The target was a DUF3168 domain-containing protein from Methylocystaceae, possibly a single domain of the full protein. Its site combined strands and loops, with hydrophobic side chains lying beside polar and charged ones.

Target sequence: MTPLKAFKIAVVEALKVDAGVASIVGGKIYDEVPRDHRGEPTDANAPFVYLGPIGWRRLELGCNPGYDVALRLYAVSTKFGREEVWALHEAMRLAFDLKTLTLAGGHLMTPFRAMAGGDVIALPSPKECFLDLRTQLSDATPYP

Starting design, a three-helix minibinder of 69 residues: SEDELARQFREDLERAKALAASGSPEAKNGFAHLKLIADNPEFPEDLRREARSVYGDNFQKYIDQLKRQ

Folding the sequences together gives this model.
Amino acid sequence: MTPLKAFKIAVVEALKVDAGVASIVGGKIYDEVPRDHRGEPTDANAPFVYLGPIGWRRLELGCNPGYDVALRLYAVSTKFGREEVWALHEAMRLAFDLKTLTLAGGHLMTPFRAMAGGDVIALPSPKECFLDLRTQLSDATPYP
Amino acid sequence: SEDELARQFREDLERAKALAASGSPEAKNGFAHLKLIADNPEFPEDLRREARSVYGDNFQKYIDQLKRQ
Repeated sequence: MTPLKAFKIAVVEALKVDAGVASIVGGKIYDEVPRDHRGEPTDANAPFVYLGPIGWRRLELGCNPGYDVALRLYAVSTKFGREEVWALHEAMRLAFDLKTLTLAGGHLMTPFRAMAGGDVIALPSPKECFLDLRTQLSDATPYP
Repeated sequence: SEDELARQFREDLERAKALAASGSPEAKNGFAHLKLIADNPEFPEDLRREARSVYGDNFQKYIDQLKRQ
């Protein structure tokens, strides 16, 4: 399994099992913004988390490649006010900041750093927050 | 906090060192991660120096040992 694929899977699983996140969203963790049967973004399942962009830059590690990785997460709520969306944002931050994940394929990662977060400038509803996380991966893929 | 970050960075360094010293086929992954730490300005300078030193002292020995097999 490639390191970036293993990373994405591990992030989704970590969100699903984190008690703080799960207490707010249950298991509603999506790879992209949910859409209705017409293909339009929908908040019908709020509150939920969805993954935003994953960006990477190559690192030269001699015998193995590495990646400098940025990940954005989005928290979404339809409750009146911003209390629930900020609670979900904080649950996500606590789930990842200063943590490492076990990656399939034996790839290693540095501890996450929570780099930035805030309200997304948006319509009156849904309420949305983002969280930006940074890490680095070392690729453990076997080569002949 | 800064103290918790420093602990987590130290733990990451110690994992990389242990893997590099393991004598297993995966030891090369430990050396790669040591270089990742050594070149990462987000890590404290003392940890970066240690990673660089461990890599420099041991990587060539590891490569030489593989060539003898």

The binder's first helix lay against the target's Leu98, Pro111 and Arg113. Its second helix spanned the target's Leu61, Asn64, Leu108 and the strand from Gln136 to Ser138, and the following loop reached the target's Arg113 and Arg134. All structures and binding outcomes here were computed, and none was measured. Every edit was made in the binder and judged against the running best, initially the starting design.

## Trial 1: positions 8, 33 and 36

The edits were p.Gln8Glu, p.His33Phe and p.Leu36Gln. Gln8 had touched the target's Leu98 and Pro111. His33 had rested on the target's Leu108 and Met109 and hydrogen-bonded to its Ser138, while Leu36 had covered the target's Leu61 and Gln136 to Ser138.

Predicted binding was greatly reduced, and no reliable placement emerged. Phenylalanine cannot make the histidine's hydrogen bond, and glutamine is polar where leucine was hydrophobic; either may have mattered.

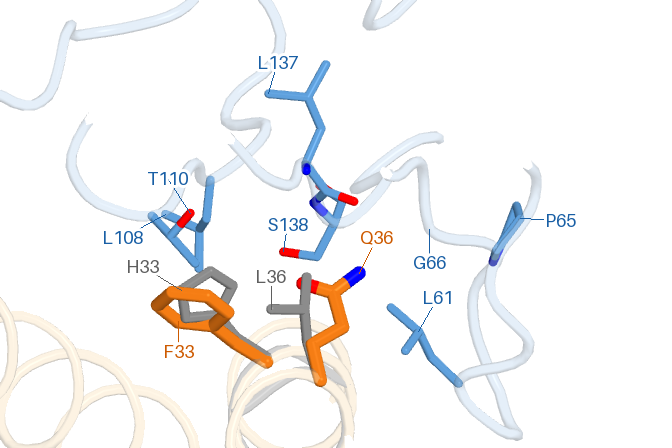
The edits p.His33Phe and p.Leu36Gln overlaid on the earlier pose, with old side chains gray, new ones orange and target residues, including Leu61, Leu108 and Ser138, blue. Each close-up shows one of several predicted models, with close polar atoms joined by dashes; only those that persist from model to model count as bonds in the text.

## Trial 2: positions 32 and 36

Here p.Ala32Glu accompanied p.Leu36Pro. Both original residues had touched the target's Leu61, and Ala32 also its Asn64.

The modelled interface deteriorated severely, leaving the binder's position uncertain. Proline probably disrupted the second helix, and glutamate may have crowded a space suited to alanine.

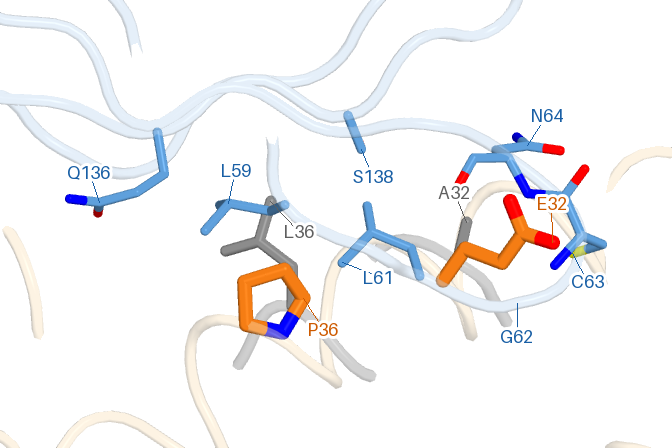
The edits p.Leu36Pro and p.Ala32Glu overlaid on the earlier pose, near the target's Leu61, Asn64 and Gln136.

## Trial 3: positions 29 and 33

This trial combined p.Asn29Arg with p.His33Phe. Asn29 had hydrogen-bonded to the target's Asn64 and touched its Ala140; His33 had bonded to its Ser138.

The pair was predicted to impair binding greatly, with no dependable pose. Phenylalanine at 33 was shared with trial 1, making it a suspect, although the long arginine could also have interfered.

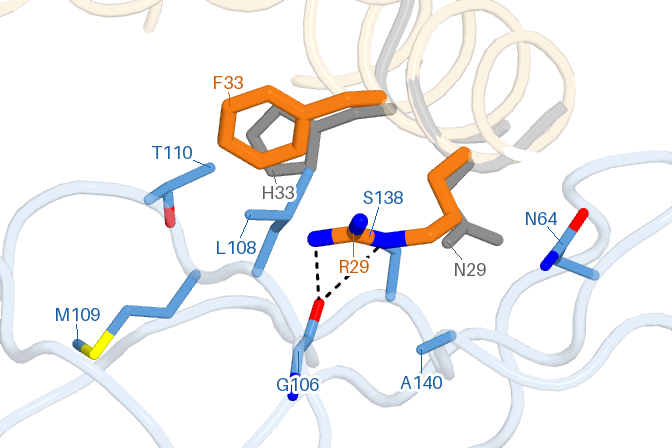
The edits p.His33Phe and p.Asn29Arg beside the target's Asn64, Leu108, Ser138 and Ala140.

## Trial 4: positions 5 and 59

The edits were p.Leu5Asp and p.Phe59Leu. Leu5 had leaned on the target's Leu98 and Arg113, whereas Phe59 had only grazed its Cys63.

Predicted binding fell sharply. Asp5 still met the target's Leu98 but not its Arg113, Leu59 made no lasting contact, and the binder's Glu42 lost its salt bridge to the target's Arg134. A carboxylate against a leucine was a plausible cost.

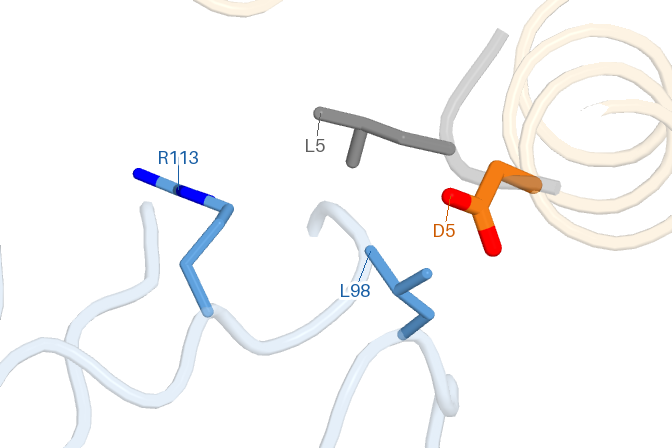
The edit p.Leu5Asp with the target's Leu98 and Arg113.

## Trial 5: positions 4 and 12

Both p.Glu4Arg and p.Asp12Pro fell in the first helix. Glu4 had touched the target's Leu98, and Asp12 its Pro111.

The modelled interface deteriorated greatly, and the binder could not be placed reliably. Proline lacks the backbone hydrogen needed in mid-helix and probably distorted it, though the charge reversal may have contributed.

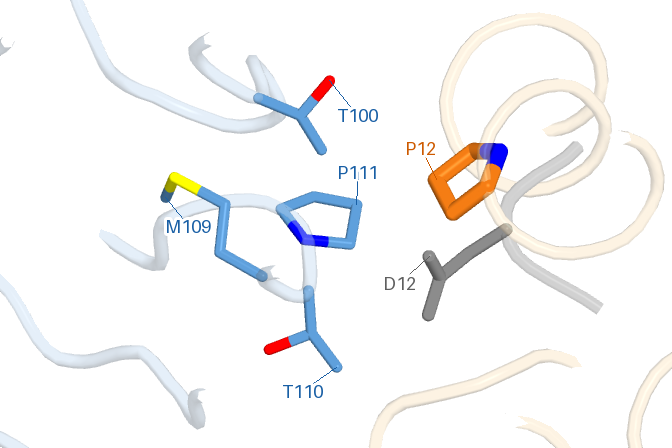
The edit p.Asp12Pro near the target's Met109, Thr110 and Pro111.

## Trial 6: positions 33 and 42

Next came p.His33Met and p.Glu42Arg. His33 had hydrogen-bonded to the target's Ser138. Glu42 had formed salt bridges with the target's Arg113 and Arg134 and a hydrogen bond with its Gln136.

Predicted binding was much reduced, with no trustworthy pose. Arginine facing arginines would probably turn attraction into repulsion, and methionine is a poor substitute for histidine's polar ring.

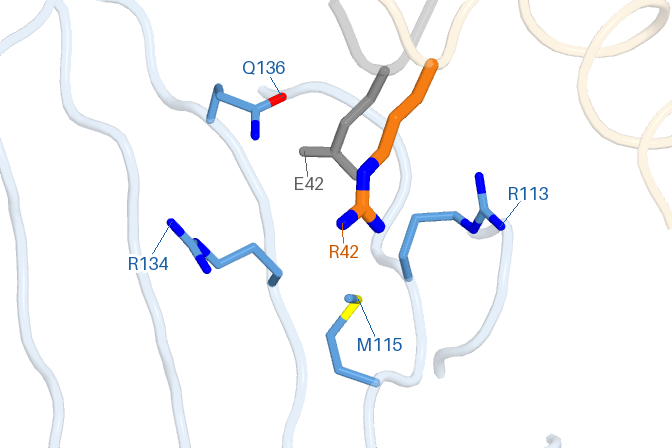
The edit p.Glu42Arg among the target's Arg113, Met115, Arg134 and Gln136.

## Trial 7: positions 28 and 33

The edits p.Lys28Gln and p.His33Thr replaced residues that had hydrogen-bonded to the target's Asn64 and Ser138, respectively.

Together they were predicted to impair binding severely, and the docking became uncertain. Threonine is polar, but may have been too short to reach the target's Ser138 while covering its Leu108.

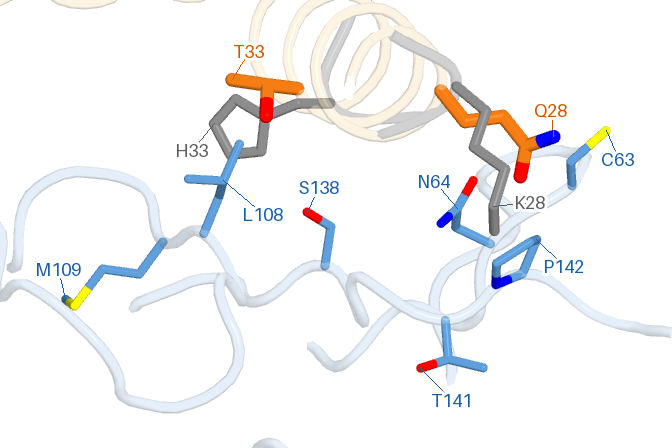
The edits p.His33Thr and p.Lys28Gln near the target's Asn64, Leu108 and Ser138.

## Trial 8: positions 35 and 36

This trial paired p.Lys35Met with p.Leu36Tyr. Both old side chains had lain against the target's Leu61, with Leu36 also reaching its Gln136 to Ser138.

Predicted binding dropped steeply, and no convincing arrangement was found. Tyrosine's rigid ring may have been too large for leucine's place.

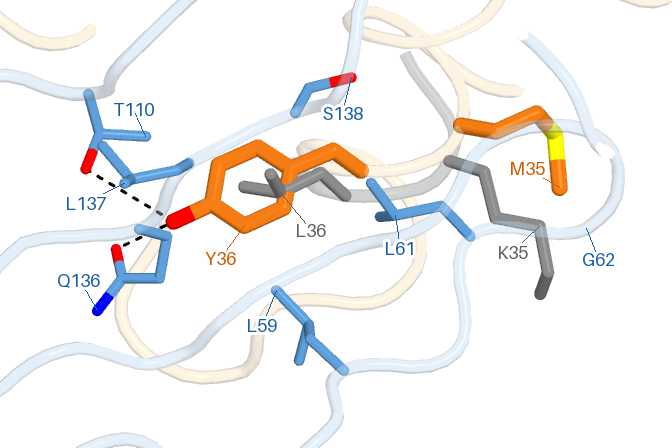
The edits p.Leu36Tyr and p.Lys35Met beside the target's Leu61, Gln136 and Ser138.

## Trial 9: positions 8 and 59

The edits were p.Gln8Ala and p.Phe59Arg. Gln8 had touched the target's Leu98 and Pro111, and Phe59 had brushed its Cys63.

Predicted binding improved, and this variant became the running best. Ala8 kept both contacts, while Arg59 had no persistent partner. The binder's His33 gained the target's Thr110, and its Asn29 exchanged the bond to the target's Asn64 for one to the backbone of Gly106. A small, helix-favoring alanine may have suited this hydrophobic patch, but neither edit was tested alone.

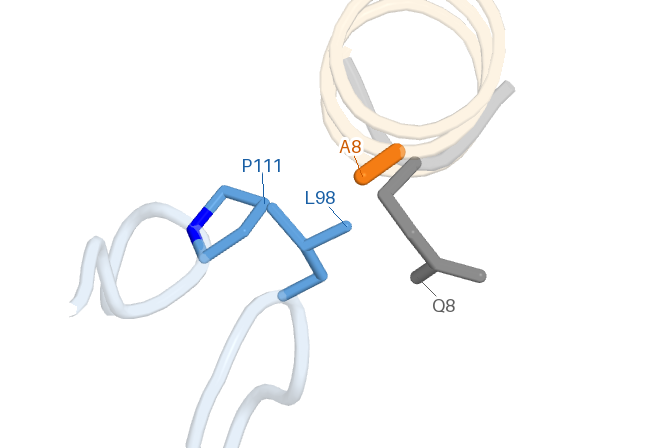
The edit p.Gln8Ala facing the target's Leu98 and Pro111.

## Trial 10: positions 12, 28 and 29

This trial brought together p.Asp12Asn, p.Lys28Ile and p.Asn29Pro. In the running best, Asp12 had touched the target's Pro111 and Lys28 its Tyr143, while Asn29 had met its Gly106 backbone and Ala140.

The modelled interface improved, and all three edits were carried forward. Asn12 kept the target's Pro111 and added a hydrogen bond to its Met109 backbone, plausibly because an amide can donate where a carboxylate cannot. Ile28 and Pro29 offered nonpolar surfaces to the target's Pro142 and Ala140, respectively. The gain, which could not be assigned to one edit, came despite the binder's Glu42 losing its bridge to the target's Arg134.

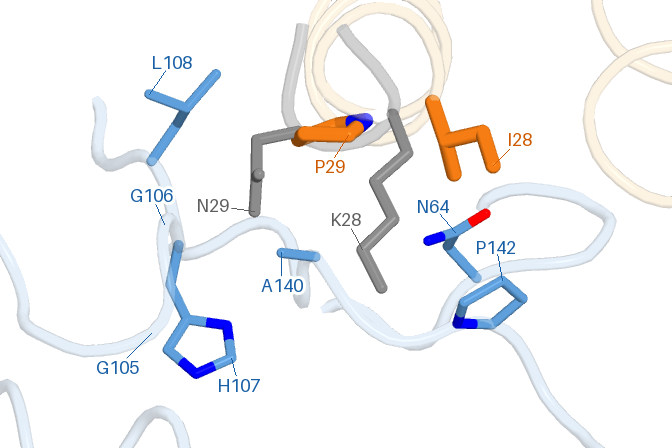
The edits p.Asn29Pro and p.Lys28Ile near the target's Gly106, Ala140 and Pro142.

## Trial 11: positions 12, 36 and 62

The edits were p.Asn12Phe, p.Leu36Tyr and p.Tyr62Trp. Asn12 had hydrogen-bonded to the target's Met109 backbone and Tyr62 to its Asn64; Leu36 had covered its Leu61 and Gln136 to Ser138.

Predicted binding was greatly reduced, and the binder shifted. Phe12 lay along the target's Leu108 to Thr110, Tyr36 bonded to its Gln136 but lost Leu137, and Trp62 made no stable contact. The larger side chains probably displaced the binder, and both original hydrogen bonds were gone.

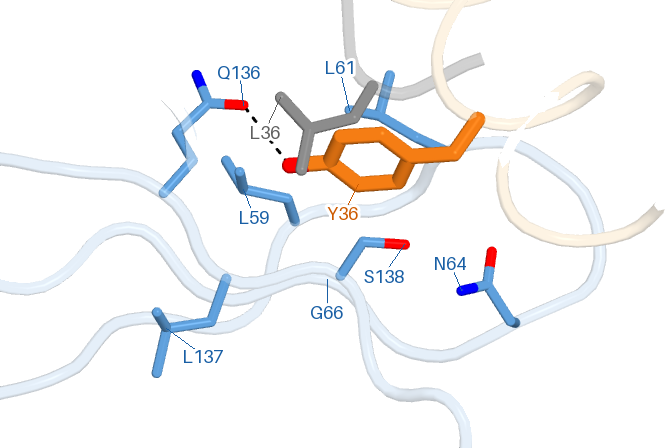
The edit p.Leu36Tyr with the target's Leu61, Gln136, Leu137 and Ser138.

## Trial 12: positions 12 and 36

Here p.Asn12Gln joined p.Leu36Gln. Asn12 had met the target's Met109 and Pro111, and Leu36 its Leu61 and the strand around Leu137.

The modelled interface deteriorated greatly as the pose moved. Gln12 hydrogen-bonded to the target's Thr100, and Gln36 to its Asn64 and Ser138, but they no longer touched Pro111 and Leu137, respectively. New hydrogen bonds apparently could not replace the original fit.

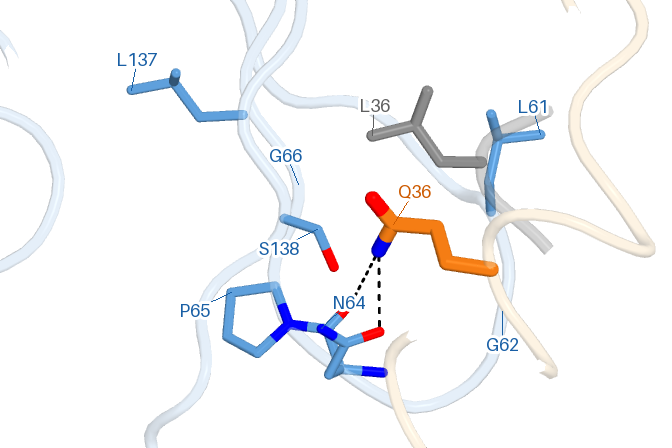
The edit p.Leu36Gln beside the target's Leu61, Asn64, Leu137 and Ser138.

## Trial 13: positions 5 and 8

The edits were p.Leu5Ala and p.Ala8Val. Both old residues had touched the target's Leu98, and Ala8 also its Pro111.

Predicted binding was essentially unchanged, so the running best stood. The new residues kept those contacts, suggesting that this patch accepted nonpolar side chains of modestly different sizes, although opposite effects could have cancelled.

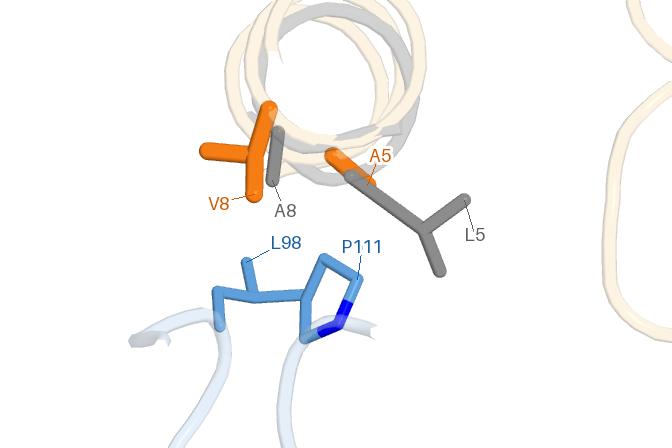
The edits p.Ala8Val and p.Leu5Ala facing the target's Leu98 and Pro111.

## Trial 14: positions 28 and 42

This trial combined p.Ile28Leu and p.Glu42Gln. Ile28 had rested on the target's Pro142; Glu42 had a salt bridge to its Arg113 and a hydrogen bond to its Gln136.

The edits were predicted to impair binding. Leu28 retained its contact, but Gln42 only skimmed the target, and the binder's Tyr62 and Leu66 lost their contacts. Removing the negative charge seemed the likelier cause.

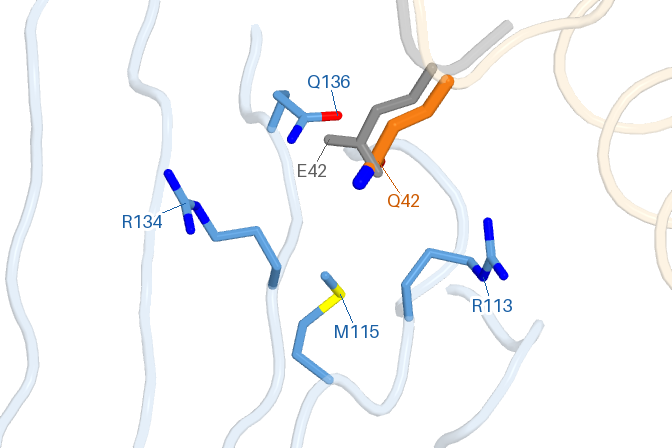
The edit p.Glu42Gln near the target's Arg113, Arg134 and Gln136.

## Trial 15: positions 28 and 30

The edits were p.Ile28Pro and p.Gly30Met. Ile28 had touched the target's Pro142, while Gly30 had scarcely reached its Leu108.

Predicted binding was reduced. Met30 settled against the target's Leu108, and Pro28 met its Ala140 instead of Pro142. The binder's Glu42 and Tyr62 lost hydrogen bonds, suggesting that a local gain came at the expense of fit elsewhere.

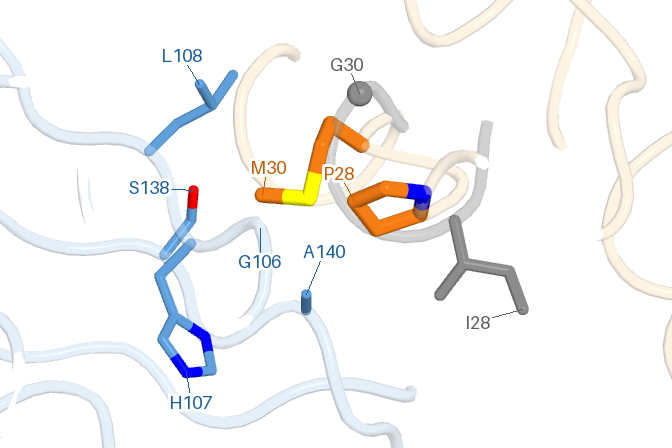
The edits p.Ile28Pro and p.Gly30Met, with the old binder overlaid on the new pose, near the target's Leu108 and Ala140.

## Trial 16: positions 4 and 36

Here p.Glu4Arg came with p.Leu36His. Glu4 had grazed the target's Leu98, and Leu36 had covered its Leu61 and Gln136 to Ser138.

The modelled interface deteriorated sharply. Arg4 lay against the target's Leu98, which the binder's Leu5 lost. His36 hydrogen-bonded to the target's Gln136 but left its Leu137, so a polar ring probably filled leucine's space poorly.

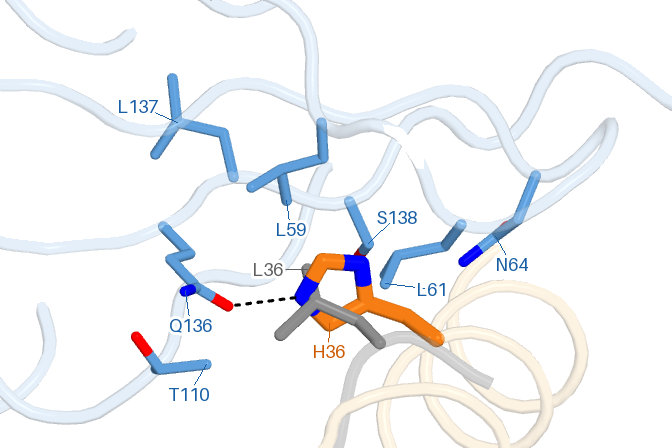
The edit p.Leu36His with the target's Leu61, Gln136, Leu137 and Ser138.

## Trial 17: positions 8, 33 and 36

The edits were p.Ala8Tyr, p.His33Asn and p.Leu36Phe. Ala8 had touched the target's Leu98 and Pro111, His33 its Leu108 to Thr110 and Ser138, and Leu36 its Leu61 and Gln136 to Ser138.

Predicted binding was much reduced, and the binder moved. Tyr8 met the target's Lys99 and Thr100 instead. Asn33 kept the bond to the target's Ser138 but lost Met109 and Thr110, while Phe36 exchanged the target's Gln136 for Leu108. Shape apparently mattered even when polarity was preserved at 33 and 36.

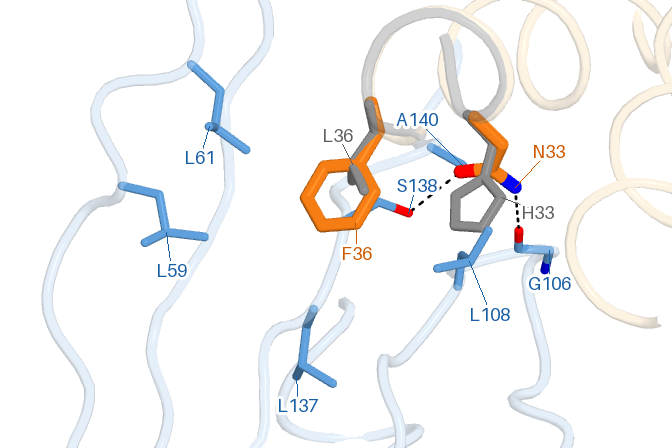
The edits p.Leu36Phe and p.His33Asn, with the old binder overlaid on the new pose, near the target's Leu61, Leu108 and Ser138.

## Trial 18: positions 56 and 65

The edits p.Gly56Asp and p.Gln65Ala lay in the third helix, where neither old residue had maintained contact with the target.

Predicted binding improved, and the variant became the running best. Neither new residue made lasting contact either, so the contacts did not explain the gain. A steadier helix was one possibility.

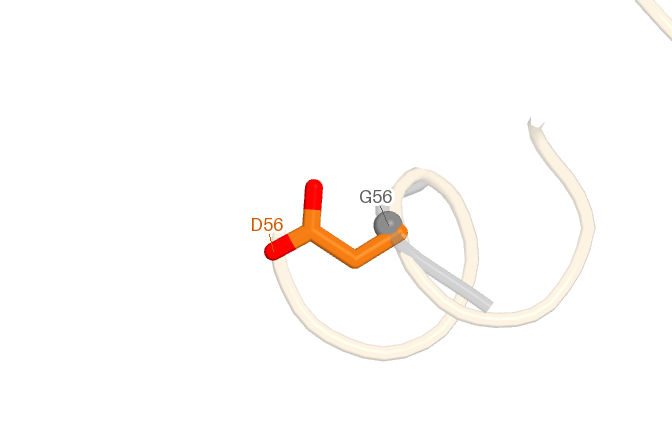
The edit p.Gly56Asp, with no target residue close enough to be drawn.

## What the target wanted

The overall best came from trial 18 and carried p.Gln8Ala, p.Asp12Asn, p.Lys28Ile, p.Asn29Pro, p.Gly56Asp, p.Phe59Arg and p.Gln65Ala. Its modelled interface was confident, and its predicted binding was far better than the starting design's.

Final sequence: SEDELARAFRENLERAKALAASGSPEAIPGFAHLKLIADNPEFPEDLRREARSVYDDNRQKYIDALKRQ

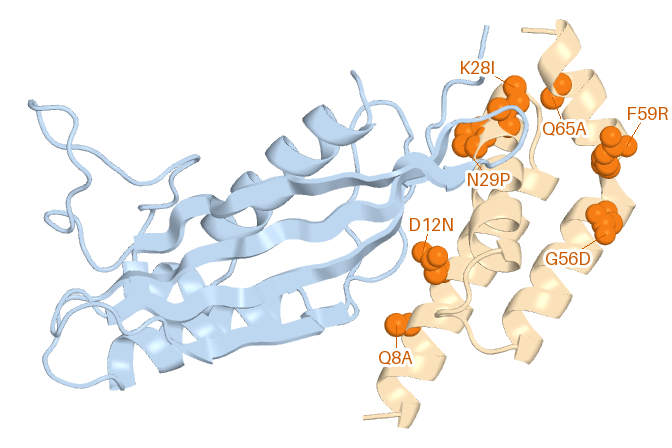
The final complex, with the target pale blue, the binder pale orange and side chains that differ from the start as orange spheres.

The predictions favored a core of binder His33, bonding to the target's Ser138 while covering its Leu108 to Thr110, and binder Leu36, fitted between the target's Leu61 and the strand around Leu137. Every variant replacing either fared far worse, although each carried other edits. They also favored a negative charge at binder position 42, facing the target's Arg113 and Arg134.

Around that core, the predictions favored modest nonpolar side chains at binder positions 5 and 8 against the target's Leu98 and Pro111, asparagine at 12 for its Met109 backbone, and isoleucine and proline at 28 and 29 for its Pro142 and Ala140. The binder's Tyr62 and Leu66 completed the interface at the target's Asn64, Cys63 and Pro142.

The predictions argued against aromatic bulk at binder positions 8, 12 and 36, polar residues at 36, aspartate at 5, proline at 12 or 36, and neutralizing or reversing the charge at 42.